The target is Immunity protein 7 of a polymorphic toxin system from Micromonosporaceae. The site spans several strands, the loops around them and part of a helix, and it mixes aromatic rings and prolines with charged side chains.

Target sequence: MRVTQDGPFLVVERERFVARFPADPSSDLEQLQDQDIYVTVTGGPTYYATVMTLQAIDAALRRWTQTGEAAGGRYFWSTDLVITPRPGITAMIEAVDGLVREGEIAQACQIIPDPKGRHHAAPDSEPSPP

The starting design is a 75-residue helical minibinder: MSRFQIRRRFDSLMDALFLYYLRKKKGEDYTEEDIEEVSKEFEKMVRKGIKDYIKENGYFNPEGIFALVLEEVEK

Computed backbone of the complex, before any changes:
């Protein structure tokens, strides 16, 4: 699988989409357990996905018992979540490709402004920082 | 979207952008002194990006702020 760099993003191009990852190019990409992916469907919008393994979700829950987040790790919830059975960028791209090919990405993931450009799309109901 | 995801998106984008800026300014063999110097400049750019984006749009958006800071980095 070909990975290129475009500024702060690693980029994977496929027939039906371009995936962009804000990631360190020197990291071991096939050991990734948890990754934000921006998916631009060919001729369509950019979607956001949080892609995680079950191991990464478990690690987050365990960490939160120590930090107090999520009522001390009593739940995990996330919008735009895609779970992969194996770590690594290859497994993550295969999952994204499946969502795109099956026509499921629009239901599973929200549309979000393309991070490479300035966008004035209507905001979701996220609170402003204090 | 949860506070966890907003912070995660923002931190992920800013970390990647910082590394990009650092390598652009100092190359691949940057030093601890280079990191400190560039970090001070980058912090100013991020604070400006946050301020400008919120003033214009009325809310905090990681990708929108990222786009403004990226414009500064590319100058």
């Amino acid at each position: 699988m070909r990975v290129t760099q475009d500024g702060p993003f690693l980029v994977v191009e496929r027939e039906r989409f371009v995936a962009r990852f804000p990631a360190d190019p020197s990291s071991d990409l096939e050991q990734l357990q948890d990754q934000d992916i921006y998916v631009t469907v060919t001729g369509g919008p950019t979607y956001y996905a949080t892609v995680m393994t079950l191991q990464a979700i478990d690690a987050a829950l365990r960490r939160w018992t120590q930090t107090g987040e999520a009522a001390g790790g009593r739940y995990f919830w996330s919008t735009d979540l895609v779970i992969t059975p194996r770590p690594g960028i290859t497994a993550m791209i295969e999952a994204v490709d499946g969502l795109v090919r099956e026509g499921e990405i629009a239901q599973a993931c929200q549309i979000i402004p393309d991070p490479k450009g300035r966008h004035h799309a209507a905001p979701d109901s996220e609170p402003s920082p204090p | 979207m949860s506070r966890f995801q907003i912070r995660r998106r923002f931190d992920s984008l800013m970390d990647a952008l910082f590394l990009y800026y650092l390598r652009k300014k100092k190359g691949e063999d940057y030093t601890e002194e280079d990191i400190e110097e560039v970090s001070k400049e980058f912090e100013k750019m991020v604070r400006k990006g946050i301020k400008d984006y919120i003033k214009e749009n009325g809310y905090f958006n990681p990708e929108g702020i990222f786009a403004l800071v990226l414009e500064e980095v590319e100058k």

All structures and changes in binding described here are computed, and none has been measured. In the starting complex, binder helix 1 lies across the site, with helix 3 alongside it. Mutations always refer to the binder, and each candidate is built on the current lead, which at first is the starting design.

## Candidate 1: R8N/Y59W

Binder R8, on helix 1, forms salt bridges with target D34 and D36, while Y59, in a binder loop, rests against target P123. Under R8N/Y59W, the predicted affinity hardly moves, so the starting design remains the lead.

The asparagine only grazes target D36, and the tryptophan brushes target E126 and S128. The arginine's salt bridges appear dispensable, unless one mutation compensates for the other.

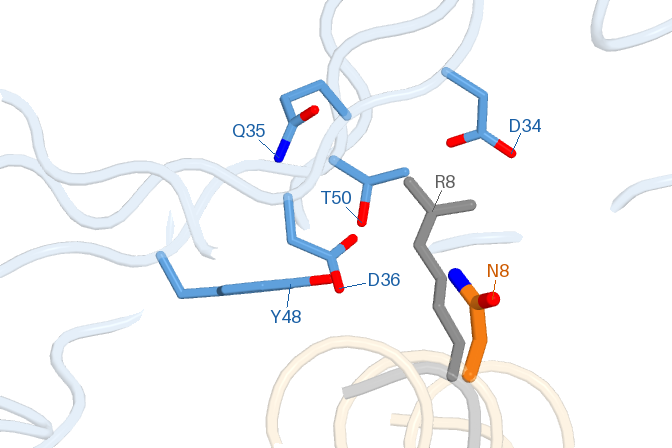
R8N near target D34, D36 and T50, with the old side chain in gray, the new one in orange and target residues in blue. These views use one predicted model apiece and draw its polar contacts as dashes; the text follows the consensus of the predictions, so the two can differ.

## Candidate 2: R9V/L13V

Both mutations fall on helix 1, where binder R9 lies against target Y48 and binder L13 nestles among target F9, P22 and Y38. For the R9V/L13V variant, we'd expect binding to be far weaker than the current lead's.

The binder can no longer be placed reliably, so there are no new contacts to interpret. Valine's short reach and modest helix propensity could both contribute, at either position.

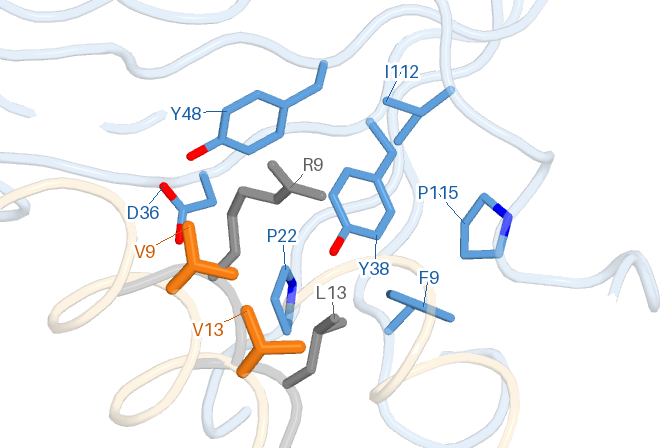
R9V and L13V with target F9, P22, Y38 and Y48.

## Candidate 3: F4W

Binder F4, near the start of helix 1, leans on target W64. The computed verdict on F4W is an improved binder, and it becomes the current lead.

The tryptophan keeps the contact with target W64, reaches target F76 and hydrogen-bonds to the backbone of target W77. The indole probably suits this spot because it offers both a broader aromatic face and an NH donor, which phenylalanine lacks.

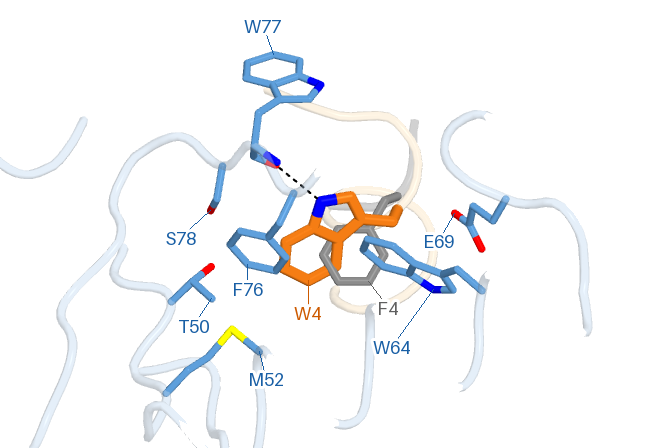
F4W among target W64, F76, W77 and S78.

## Candidate 4: F66D

On helix 3, binder F66 covers target P8 and F9. Introducing F66D lowers the predicted affinity, and the phenylalanine stays.

The aspartate makes only glancing contact with target F9 and P115. A short carboxylate is costly to strip of water and is presumably a poor substitute for a ring on this nonpolar surface.

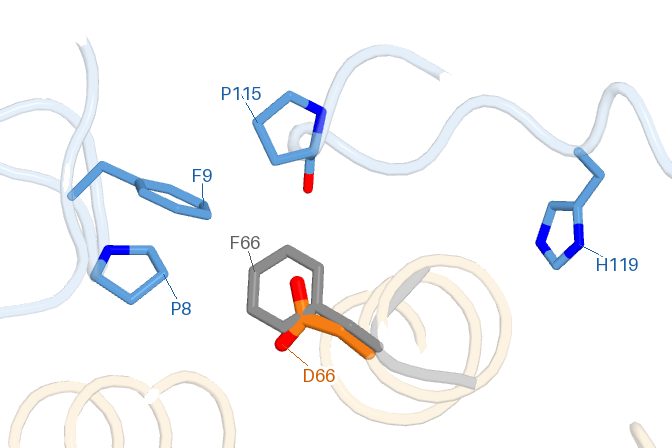
F66D beside target P8, F9 and P115.

## Candidate 5: A16E/E71N

Binder A16, on helix 1, sits against target P8 and P22, and binder E71, on helix 3, forms a salt bridge with target R118. Given A16E/E71N, the variant is expected to fall short of the current lead in binding.

The new glutamate still meets the prolines and adds target A23, but binder L17 loses its contact with target P8. The asparagine finds no lasting partner. A charge pressed against prolines is a plausible cost, although this pair alone cannot separate it from the lost salt bridge.

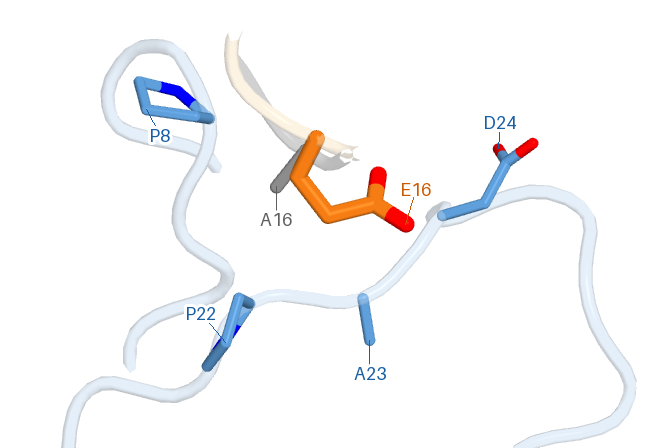
A16E with target P8, P22, A23 and D24.

## Candidate 6: R8P/F66G

In the current lead, binder R8 pairs with target D34, and binder F66 lies over target P8 and F9. Against that lead, R8P/F66G is predicted to make a much poorer binder.

The proline scarcely reaches target D36, and the glycine holds no stable contact. The binder shifts, picking up contacts with target D80 and P8 but losing others, including the hydrogen bond from binder W4 to target W77. Both new residues tend to destabilize helices, which may compound the loss of the side chains.

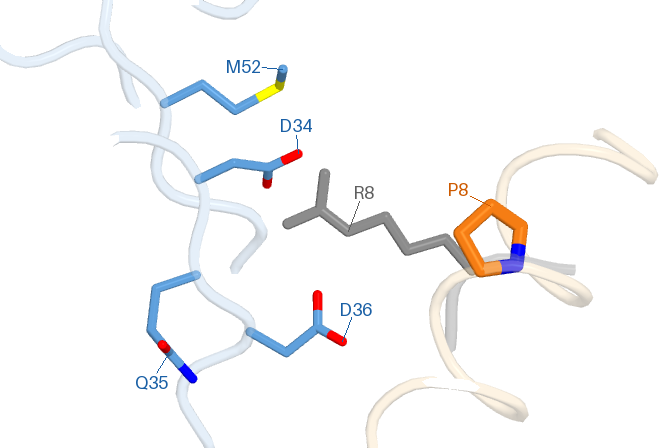
R8P near target D34, Q35 and D36.

## Candidate 7: S12I

Binder S12, on helix 1, makes only faint contact with target P22 and D36. Under S12I, the modelled affinity drops sharply.

The isoleucine settles against target P22, and the contacts alone do not explain so large a loss. One possibility is that the helix passes too close to the target here to accommodate a branched, nonpolar side chain beside an aspartate.

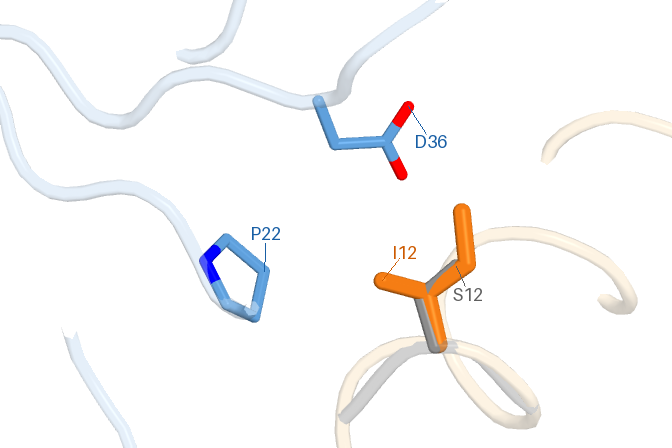
S12I with target P22 and D36.

## Candidate 8: R7E/E63R

Both mutations reverse a charge. Binder R7, on helix 1, forms a salt bridge with target E69, while binder E63, on helix 3, hydrogen-bonds to target Y38 and lies against target I112. For R7E/E63R, we'd expect weaker binding than the current lead's.

Binder E7 has no consistent partner, and binder R63 turns to target Y48 and Q110 while keeping target I112. The binder repositions, so that its R9 gains salt bridges with target D36 and D80 but its L13 leaves target F9. The new polar contacts apparently do not repay the disturbed fit.

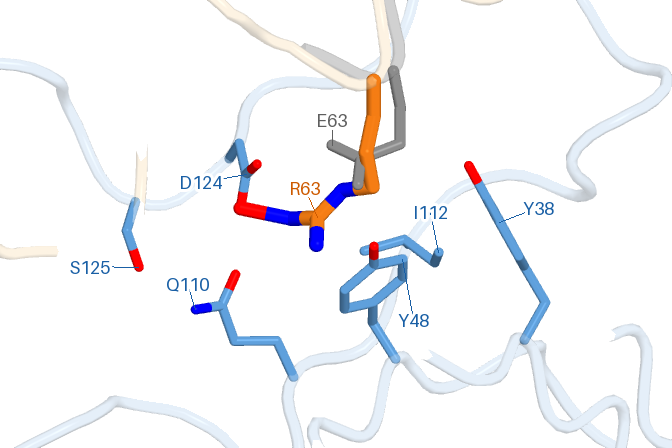
E63R among target Y38, Y48, Q110 and I112.

## Candidate 9: L70Q

Binder L70, on helix 3, has no persistent contact with the target. The predicted verdict on L70Q is an equivalent binder, and the lead is unchanged.

The glutamine just brushes target P8. The position seems peripheral enough to accept a polar side chain.

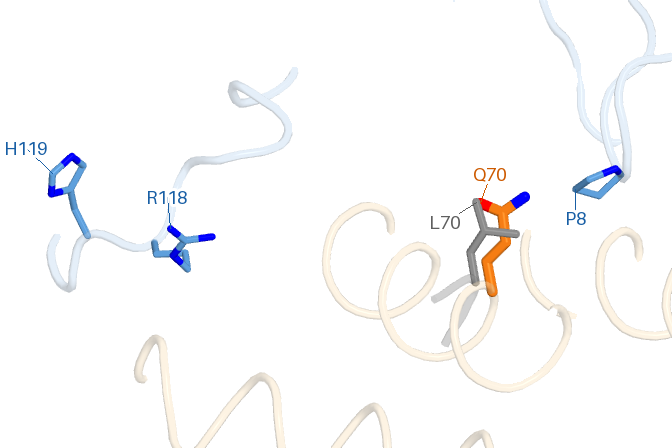
L70Q near target P8, R118 and H119.

## Candidate 10: R7E

Here binder R7, the salt-bridge partner of target E69, is mutated on its own. Introducing R7E keeps the predicted affinity about where it is.

The glutamate now sits near the like charge of target E69, perhaps screened by solvent. This suggests that the loss in candidate 8 comes from E63R, alone or in combination with R7E.

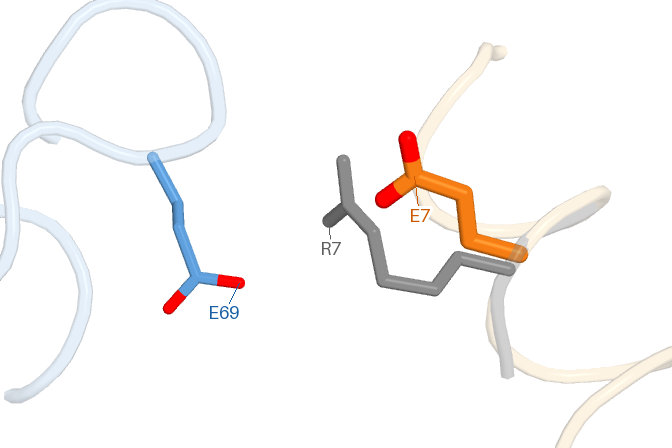
R7E beside target E69.

## Candidate 11: M1T/R23N

The binder's N-terminal M1 touches target Y48. Far along helix 1, binder R23 pairs with target D24 and rests on target P25. Given M1T/R23N, the variant is expected to roughly equal the current lead, which stays in place.

The threonine hydrogen-bonds to target Q110, while the asparagine loses touch with the target. Either these outlying contacts matter little, or the gain and the losses cancel.

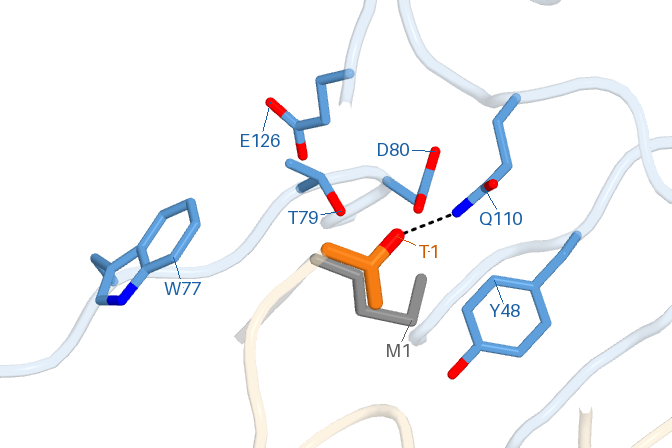
M1T with target Y48, D80 and Q110.

## Candidate 12: E71D

This mutation shortens binder E71, which lies along target R118 in a salt bridge. Against the current lead, E71D is predicted to leave binding essentially unchanged.

The aspartate keeps the charge but no longer holds the contact, so that bridge seems to be worth little. By inference, A16E is the likelier cause of the loss in candidate 5.

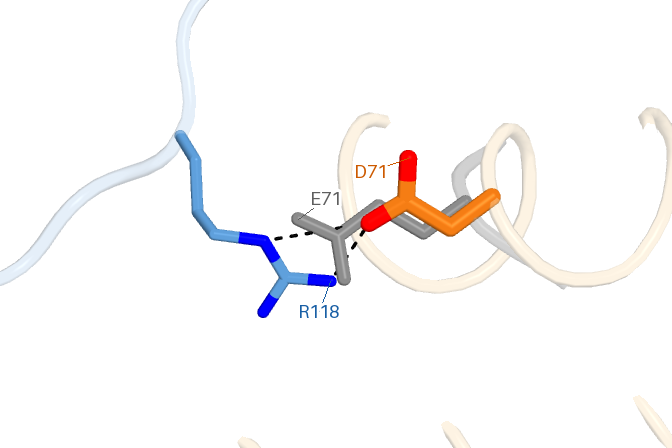
E71D near target R118.

## Candidate 13: L13R/A16L

These residues are a turn apart on helix 1, with binder L13 against target F9, P22 and Y38, and binder A16 against target P8 and P22. Under L13R/A16L, the computed affinity falls steeply.

The arginine forms a salt bridge with target D36 and hydrogen bonds with target Y38 and Y48, but gives up target F9. The leucine trades target P8 for A23. The binder also moves, and its E63 loses the hydrogen bond to target Y38. Added charge and bulk probably spoil a snug nonpolar fit, though the share of each mutation is unknown.

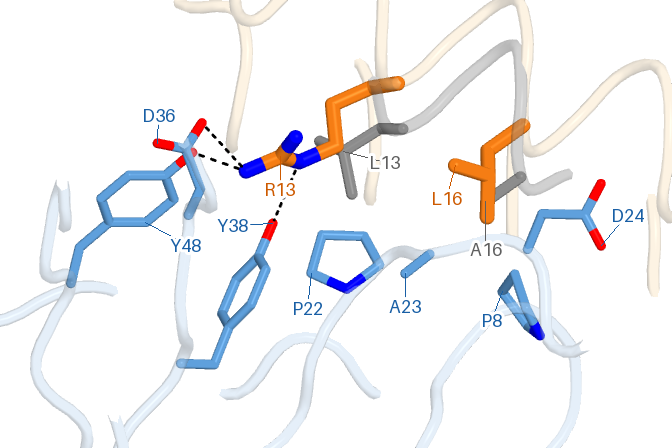
L13R and A16L among target P8, P22, D36, Y38 and Y48.

## Candidate 14: M1K/L70Q

Binder M1 rests on target Y48, whereas binder L70 has no regular partner. For M1K/L70Q, we'd expect binding on par with the current lead's, so neither mutation is kept.

The lysine skims target W77 and S128, and the glutamine skims target P8, P115 and K116. Binder Q5 shifts its packing from target S78 to Y48. As in candidate 11, the methionine appears replaceable.

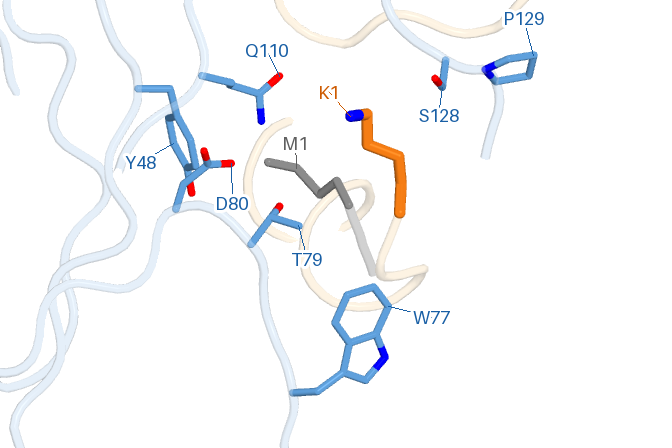
M1K near target Y48, W77, D80 and S128.

## Candidate 15: M1E/R8K

Binder M1, against target Y48, becomes acidic, and binder R8, paired with target D34, becomes a different base. The computed verdict on M1E/R8K is an improved binder, and both mutations join F4W in the current lead.

The lysine bridges target D34 and D36 and hydrogen-bonds to target T50, which binder Q5 lets go. The glutamate lies near target D80, an apparently unfavorable meeting of like charges. The contacts make the lysine the more plausible source of the gain, but neither mutation is tested alone.

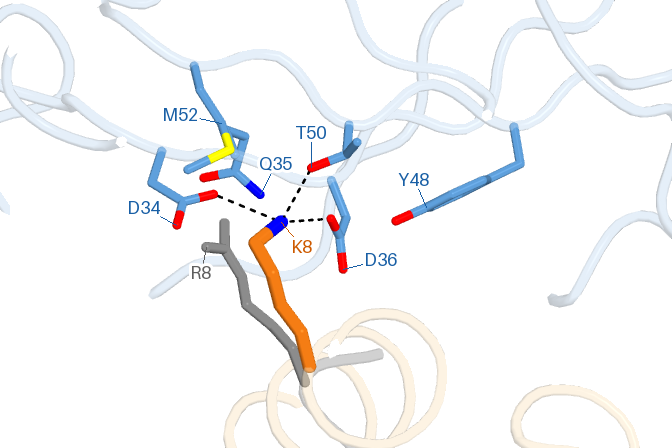
R8K with target D34, D36 and T50.

## Candidate 16: S2P/I35V

Binder S2, in the loop before helix 1, touches target W77, while binder I35, on helix 2, makes no sustained target contact. Introducing S2P/I35V raises the predicted affinity, and both mutations are carried forward.

The proline lies against target W77 and S78. Nearby, binder W4 gains contact with target S78, and binder Q5 gives up its packing there while gaining a hydrogen bond to target Y48. Proline may stiffen the entry to the helix and offer a ring to the target's tryptophan. The valine stays off the interface, but an effect through the binder's fold cannot be excluded.

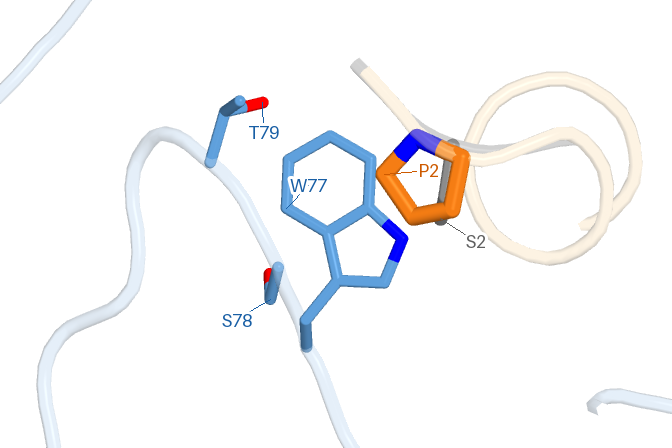
S2P beside target W77, S78 and T79.

## The final design

Candidate 16 is the best of the series. It carries M1E/S2P/F4W/R8K/I35V, its interface is modelled with confidence, and it is predicted to bind far better than the starting design.

Final sequence: EPRWQIRKRFDSLMDALFLYYLRKKKGEDYTEEDVEEVSKEFEKMVRKGIKDYIKENGYFNPEGIFALVLEEVEK

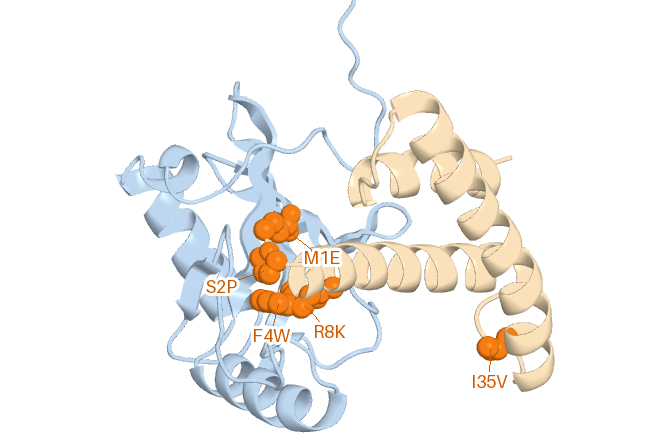
The final complex, with the target in pale blue, the binder in pale orange and the side chains that differ from the start as orange spheres.

## What this target wants

The predictions favor a binder anchored on two largely nonpolar patches. At one, tryptophan at binder position 4 meets target W64 and F76 and bonds to the backbone of target W77, with a possible assist from proline at binder position 2. At the other, target P8, F9, P22 and Y38 are best served by leucine at binder position 13, a small residue at 16 and an aromatic ring at 66.

Among the polar contacts, the favored design has lysine at binder position 8, facing target D34, D36 and T50, and glutamate at binder position 63, bonded to target Y38. Serine is strongly preferred to isoleucine at binder position 12, despite its faint contacts. Binder positions 1, 7, 23, 70 and 71 appear tolerant, even where a salt bridge is lost.

The predictions argue against charge on the patch around target P8 and P22, and against added bulk at binder positions 12 and 16. The paired mutations also caution against valine, proline or glycine at contact positions within the helices. New salt bridges are not expected to rescue a binder that has slipped from its nonpolar footing.